Side-chain replacements in a nanobody directed at PqqD

Coenzyme PQQ synthesis protein D (PqqD) from Victivallales poses a mixed chemical problem: its strands and adjoining helices present hydrophobic side chains among charges and exposed backbone groups. A binder must cover the nonpolar surface without leaving buried polar groups unpaired. All structures described here, and all gains, losses and neutral effects, are computed rather than measured.

Target sequence: MKVNPEIILREEFDGSAFLFNPDDGQIFGLNPTAKFIWKSLARDETPEQILAGLAEHSASPLPPEAEKDLNDFLLQLQDKGYLSRN

Starting nanobody: QVQLQESGGGLVQPGGSLRLSCAASGFTLGDYLMSWVRQAPGEGREWVSYIFPRSDDSYYADSVKGRFTIARDNVKNTLYLLMDSLKSDDTAVYYCARYDKPRSGRFQGDEFAVWGQGTQVTVSS

Backbone model:
Amino acid sequence: MKVNPEIILREEFDGSAFLFNPDDGQIFGLNPTAKFIWKSLARDETPEQILAGLAEHSASPLPPEAEKDLNDFLLQLQDKGYLSRN
Amino acid sequence: QVQLQESGGGLVQPGGSLRLSCAASGFTLGDYLMSWVRQAPGEGREWVSYIFPRSDDSYYADSVKGRFTIARDNVKNTLYLLMDSLKSDDTAVYYCARYDKPRSGRFQGDEFAVWGQGTQVTVSS
């Protein structure tokens, strides 16, 4: 999996971000957790590494659904063209 | 109530210029990602430009780059689209829109939830 290099990440002061594709005008809002995931993907981290990073940076244990939610989010990014398919 | 109202459209000859306005009420325009989007007859909506919150950072579709300029006047709470070198392919209804940040789910909100009524731009010889 690789991030699409044409996607522009714009971070906001409130901890959120936008992903923007200038080729087709797609815009995709990221809450702070999603921003962390995107930055991890841009560093070529695996889903296992991303889950470990989420757990390390969380004040609470991750919910039992965290791995499924992460995988669903990665599929959404792939479907929208932000992330390459395997 | 949150509202957007476009104005400034009209009939213009090829090579002409227009300035579209989008008056915002009920919110501070500079706090949001704002967009111009257009729809030609029988076509889907096409994004034209974005301007990012609290900045002058803006992006344009390739079809309008170098000819159109998005701008914001925070005093008047108004978004502008300055259109130069107009072509027949620019004929469309032009809308301004506000992006709402995600509130439901973990990762995505609606793309654009607040829209104006649109203003018609017609470029013909």

Numbering is sequential along each chain and follows no antibody scheme. Each mutant is made from and compared with the current lead, initially the starting nanobody.

Mutant 1 replaces F with S at position 52 in CDR2, where the ring lies against target R10, F18, F20 and I27. The prediction is a large loss in affinity. No reliable binding pose emerges, probably because a small hydroxyl side chain cannot cover this largely nonpolar patch.

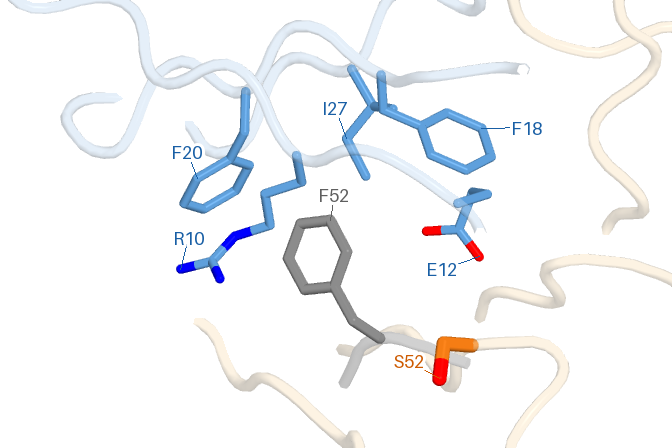
F to S at position 52, with the old side chain gray, the new one orange, and target R10, E12, F18, F20 and I27 blue. In every panel, a dashed line is a polar contact in that particular model; the text goes by what most predictions agree on, which may be fewer bonds.

Mutant 2 replaces F with L at position 112 in CDR3, a contact for target I27. Following this replacement, the binder is expected to bind about as tightly as the current lead. Leucine finds no lasting partner, and binder F52 and Y99 lose some contacts, suggesting that the interface tolerates some loosening.

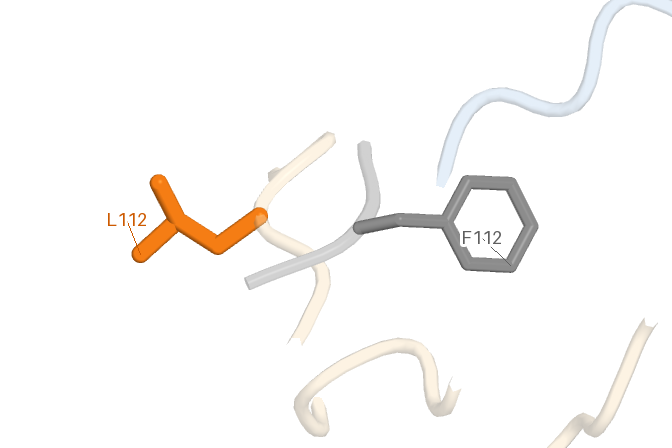
F to L at position 112, with the old binder overlaid on the new pose.

Mutant 3 replaces Y with W at position 99 in CDR3. The tyrosine touches target F18, I27 and G29 and hydrogen-bonds to the G29 backbone. The computed effect is neutral. Tryptophan makes no stable contact and binder F52 and F112 lose packing, but binder F107 reaches target L54 and A66, perhaps compensating.

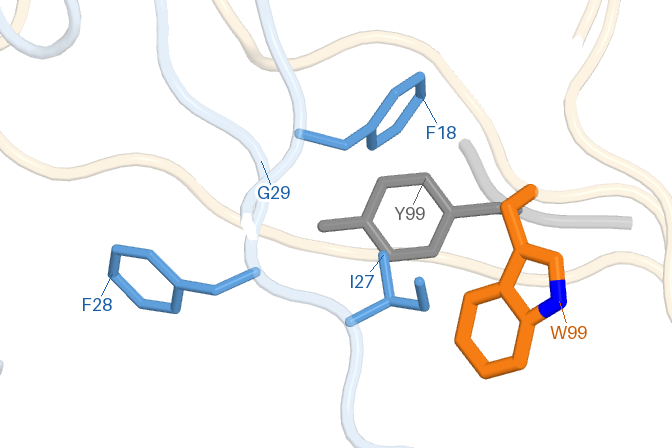
Y to W at position 99, beside target F18, I27, F28 and G29.

Mutant 4 combines L to W at position 33 in CDR1 with K to G at position 101 in CDR3. The leucine rests on target F18 and I27; the lysine forms a salt bridge with target D14 and a hydrogen bond with S16. The nanobody ends up binding far worse in the model and cannot be placed reliably. Crowding by tryptophan or added flexibility from glycine could be responsible.

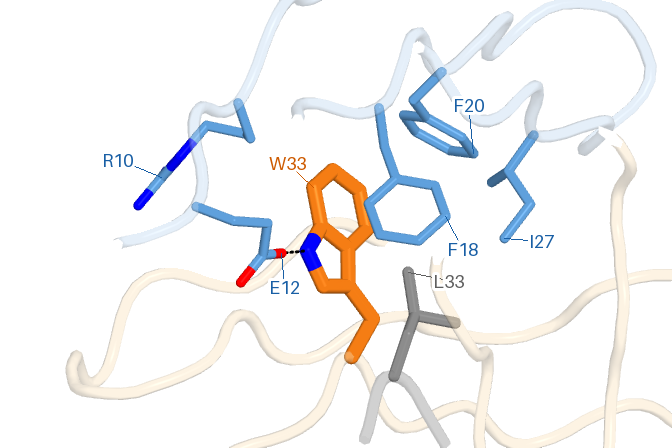
L to W at position 33, near target F18, F20 and I27.

Mutant 5 pairs Y to Q at position 59 in CDR2, which touches target I8 and F20, with K to Q at position 101, the partner of target D14 and S16. The prediction is no real difference in affinity. Binder Q59 retains target F20 and binder Q101 meets target F18, so the salt bridge appears dispensable.

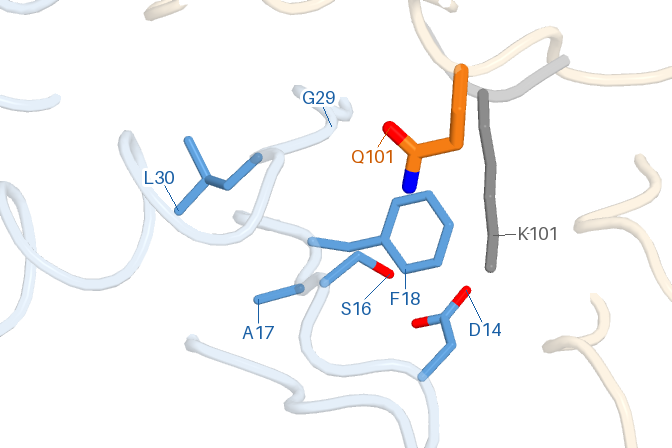
K to Q at position 101, near target D14, S16 and F18.

Mutant 6 carries K to L at position 101, again removing the partner of target D14 and S16, and S to D at position 104, a CDR3 site without stable contacts. This binder is predicted to bind more tightly and becomes the current lead. L101 lies against target G29 and L30, while D104 only grazes target N31 and T33. Binder R54 now pairs with target D14. Added nonpolar packing with that charge still satisfied may explain the gain, although neither replacement is isolated.

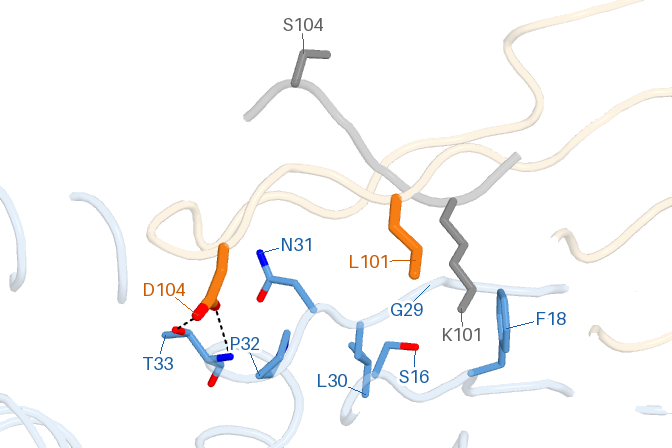
K to L at position 101 and S to D at position 104, near target G29, L30, N31 and T33.

Mutant 7 combines Y to W at position 99, which covers target F18 and I27 through G29, with R to K at position 106 in CDR3, whose backbone hydrogen-bonds to target N31. The computed effect on binding is a large reduction, with no dependable pose. Tryptophan is tolerated in mutant 3, so the cause may be the lysine, the combination or the altered loop.

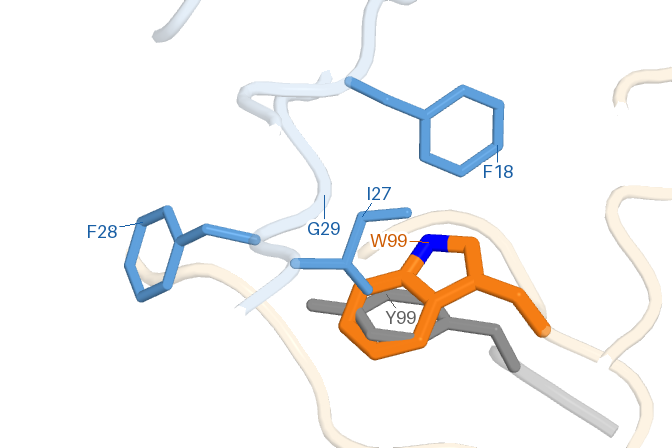
Y to W at position 99, with target F18, I27, F28 and G29.

Mutant 8 introduces G to D at position 30 in CDR1 and D to G at position 110 in CDR3. Neither original residue consistently touches the target. The nanobody ends up with better predicted binding, and both replacements are carried forward. D30 remains unengaged, but G110 forms a backbone-to-backbone hydrogen bond with target G29, and binder F107 reaches target L54. Glycine plausibly lets the loop approach the strand more closely.

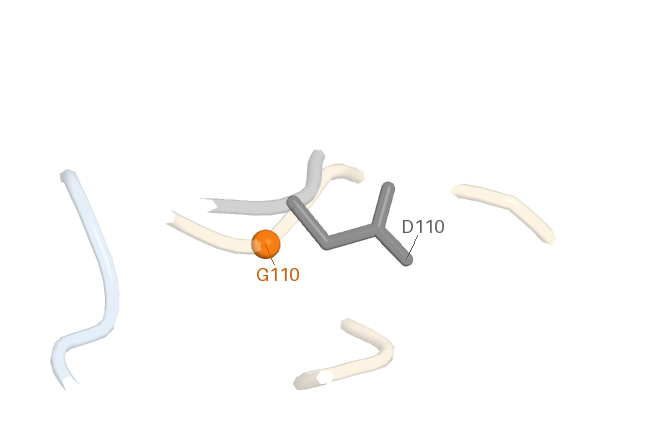
D to G at position 110 of the binder.

Mutant 9 replaces G with H at position 109 in CDR3, which skims target F28, G29, F73 and Q76. Predicted affinity is essentially unchanged. Histidine settles on target F28 as binder Y99 loses it, possibly an even trade. New loop contacts with target N31 through T33 bring no evident benefit, and glycine stays.

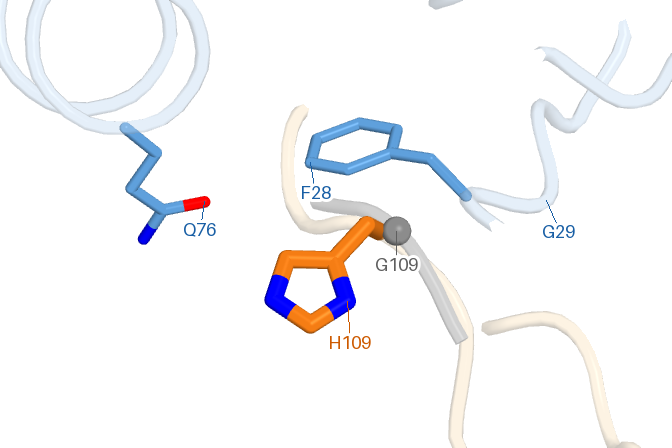
G to H at position 109, beside target F28, G29 and Q76.

Mutant 10 pairs D to S at position 104, now without a lasting contact, with R to Y at position 106, whose backbone bonds to target N31. This binder is expected to bind as tightly as the current lead. Y106 keeps that bond and adds target P63, while S104 brushes target N31. The tolerated reversion hints that L101 matters more than D104 in mutant 6.

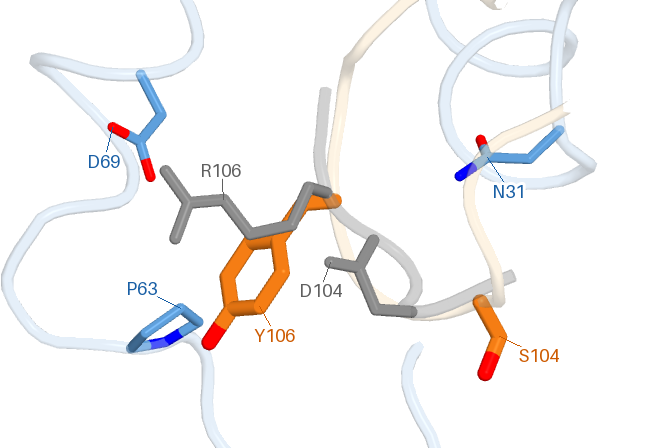
R to Y at position 106 and D to S at position 104, with target N31, P63 and D69.

Mutant 11 replaces Y with L at position 99, where tyrosine covers target F18 and I27 through G29 and bonds to the G29 backbone. The computed effect on binding is an improvement, making this the current lead. Leucine keeps only target F18 and I27, and binder F107 loses target F73. However, the backbones of binder P102 and R103 gain hydrogen bonds to target N31, and binder D104 meets target P32. The smaller side chain may let CDR3 settle against the start of the helix.

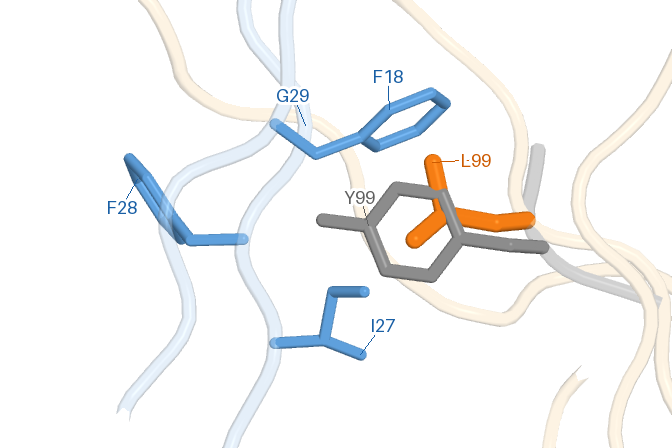
Y to L at position 99, beside target F18, I27, F28 and G29.

Mutant 12 combines Y to H at position 50 in CDR2, which lies on target G25 and I27, with D to Y at position 104, which now touches target P32 and hydrogen-bonds to T33. Modelled binding ends up far worse. H50 still engages the strands, but Y104 merely grazes target N31, and binder P102 and G105 lose their backbone bonds to the target. Disruption of this polar network is a plausible cause, though histidine may contribute.

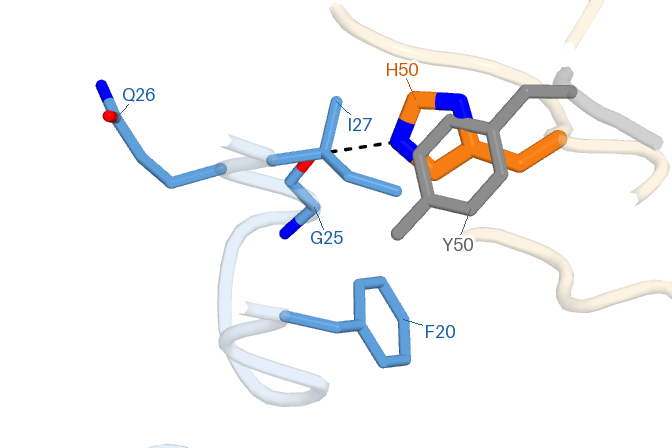
Y to H at position 50, near target F20, G25, Q26 and I27.

Mutant 13 carries R to H at position 106, backbone-bonded to target N31, and E to D at position 111 in CDR3, marginally touching target Q76 and K80. The prediction is no real change in affinity. H106 preserves the bond, which needs no particular side-chain group, and D111 has no persistent partner.

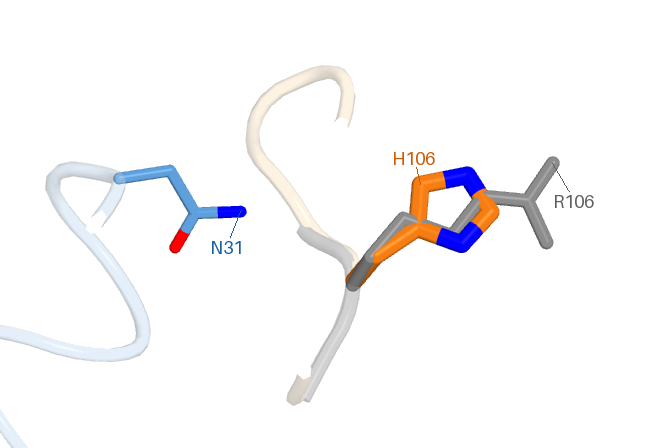
R to H at position 106, beside target N31.

Mutant 14 pairs Y to M at position 50, over target G25 and I27, with P to Q at position 102 in CDR3, whose backbone bonds to target N31. This binder is predicted to bind much less tightly. Methionine keeps the packing and adds target F20, whereas glutamine disengages. Losing proline's rigidity or tyrosine's ring could matter, but the contacts alone do not explain so large a drop.

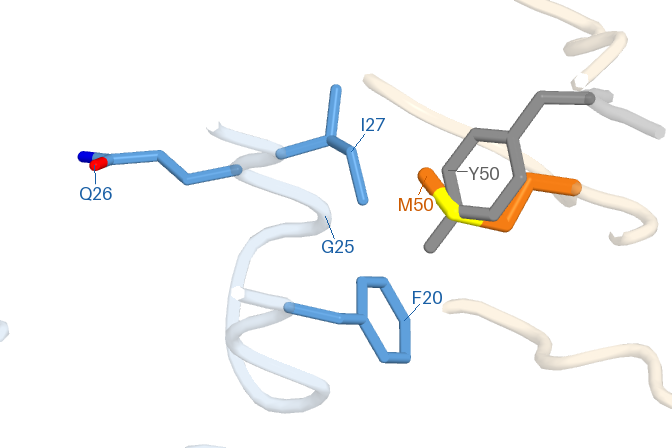
Y to M at position 50, near target F20, G25, Q26 and I27.

Mutant 15 combines F to E at position 52, against target R10, F18, F20 and I27, with F to V at position 112, against target I27. The computed effect on binding is a large reduction, and no credible pose is found. As with serine, a polar residue at position 52 probably suits this patch poorly, although valine may add to the loss.

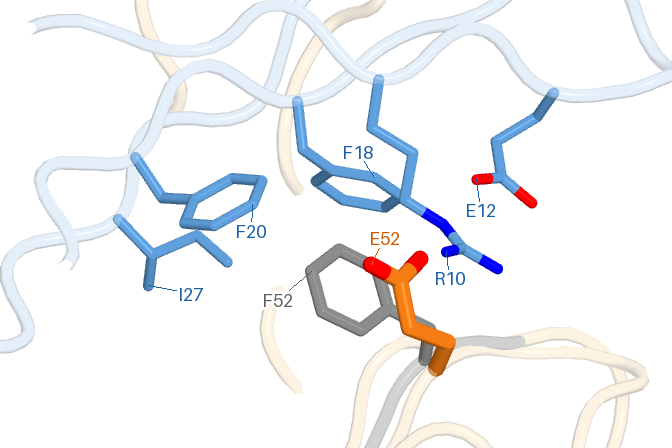
F to E at position 52, with the mutant overlaid on the earlier pose near target R10, F18, F20 and I27.

Mutant 16 introduces D to N at position 104, the partner of target P32 and T33, and F to E at position 107 in CDR3, nestled among target T33, I37, L54, A66, D69 and L70. The nanobody ends up with far worse predicted binding. E107 only brushes target Q76, and N104 only target N31. A carboxylate is probably unwelcome in a mostly hydrophobic pocket bordered by an acid, though the asparagine may also cost. A new salt bridge from binder R106 to target D69 does not compensate.

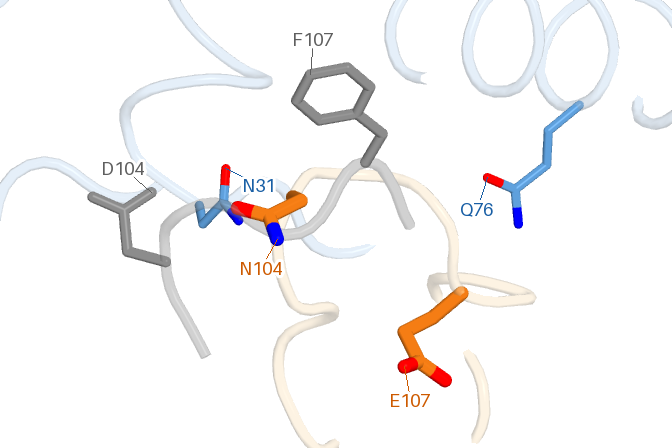
F to E at position 107 and D to N at position 104, with the old binder overlaid on the new pose near target N31 and Q76.

The best design overall is mutant 11, carrying D30, L99, L101, D104 and G110. It is predicted to bind far better than the starting nanobody, with moderate confidence in the modelled interface.

Final nanobody: QVQLQESGGGLVQPGGSLRLSCAASGFTLDDYLMSWVRQAPGEGREWVSYIFPRSDDSYYADSVKGRFTIARDNVKNTLYLLMDSLKSDDTAVYYCARLDLPRDGRFQGGEFAVWGQGTQVTVSS

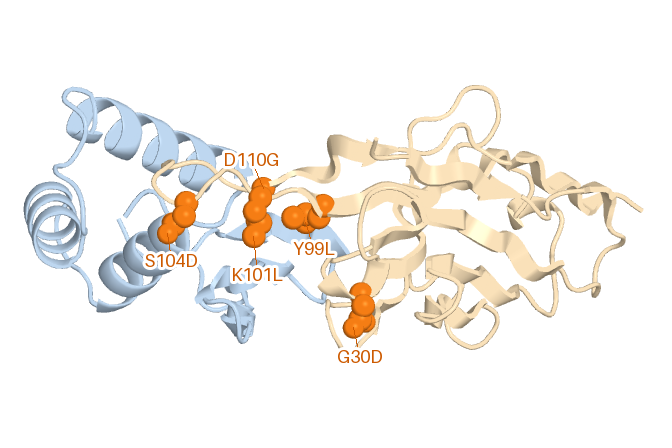
The whole final complex, with the target pale blue, the binder pale orange and side chains that differ from the start as orange spheres.

The predictions favor a binder that joins two hydrophobic anchors through a closely fitted CDR3. Binder F52, supported by L33, Y50 and a compact L99, covers the strand surface around target F18, F20 and I27, while binder F107 fills the pocket between the helices. Between them, the favored loop places nonpolar L101 and small G110 at target G29, and uses its backbone and D104 to hydrogen-bond with target N31 and T33. Binder positions 59, 109, 111 and 112 accept some variation. The predictions argue against polar or acidic residues at either aromatic anchor and, less certainly because the replacements are paired, against bulky rings at binder positions 33 and 104 or the loss of Y50 and P102.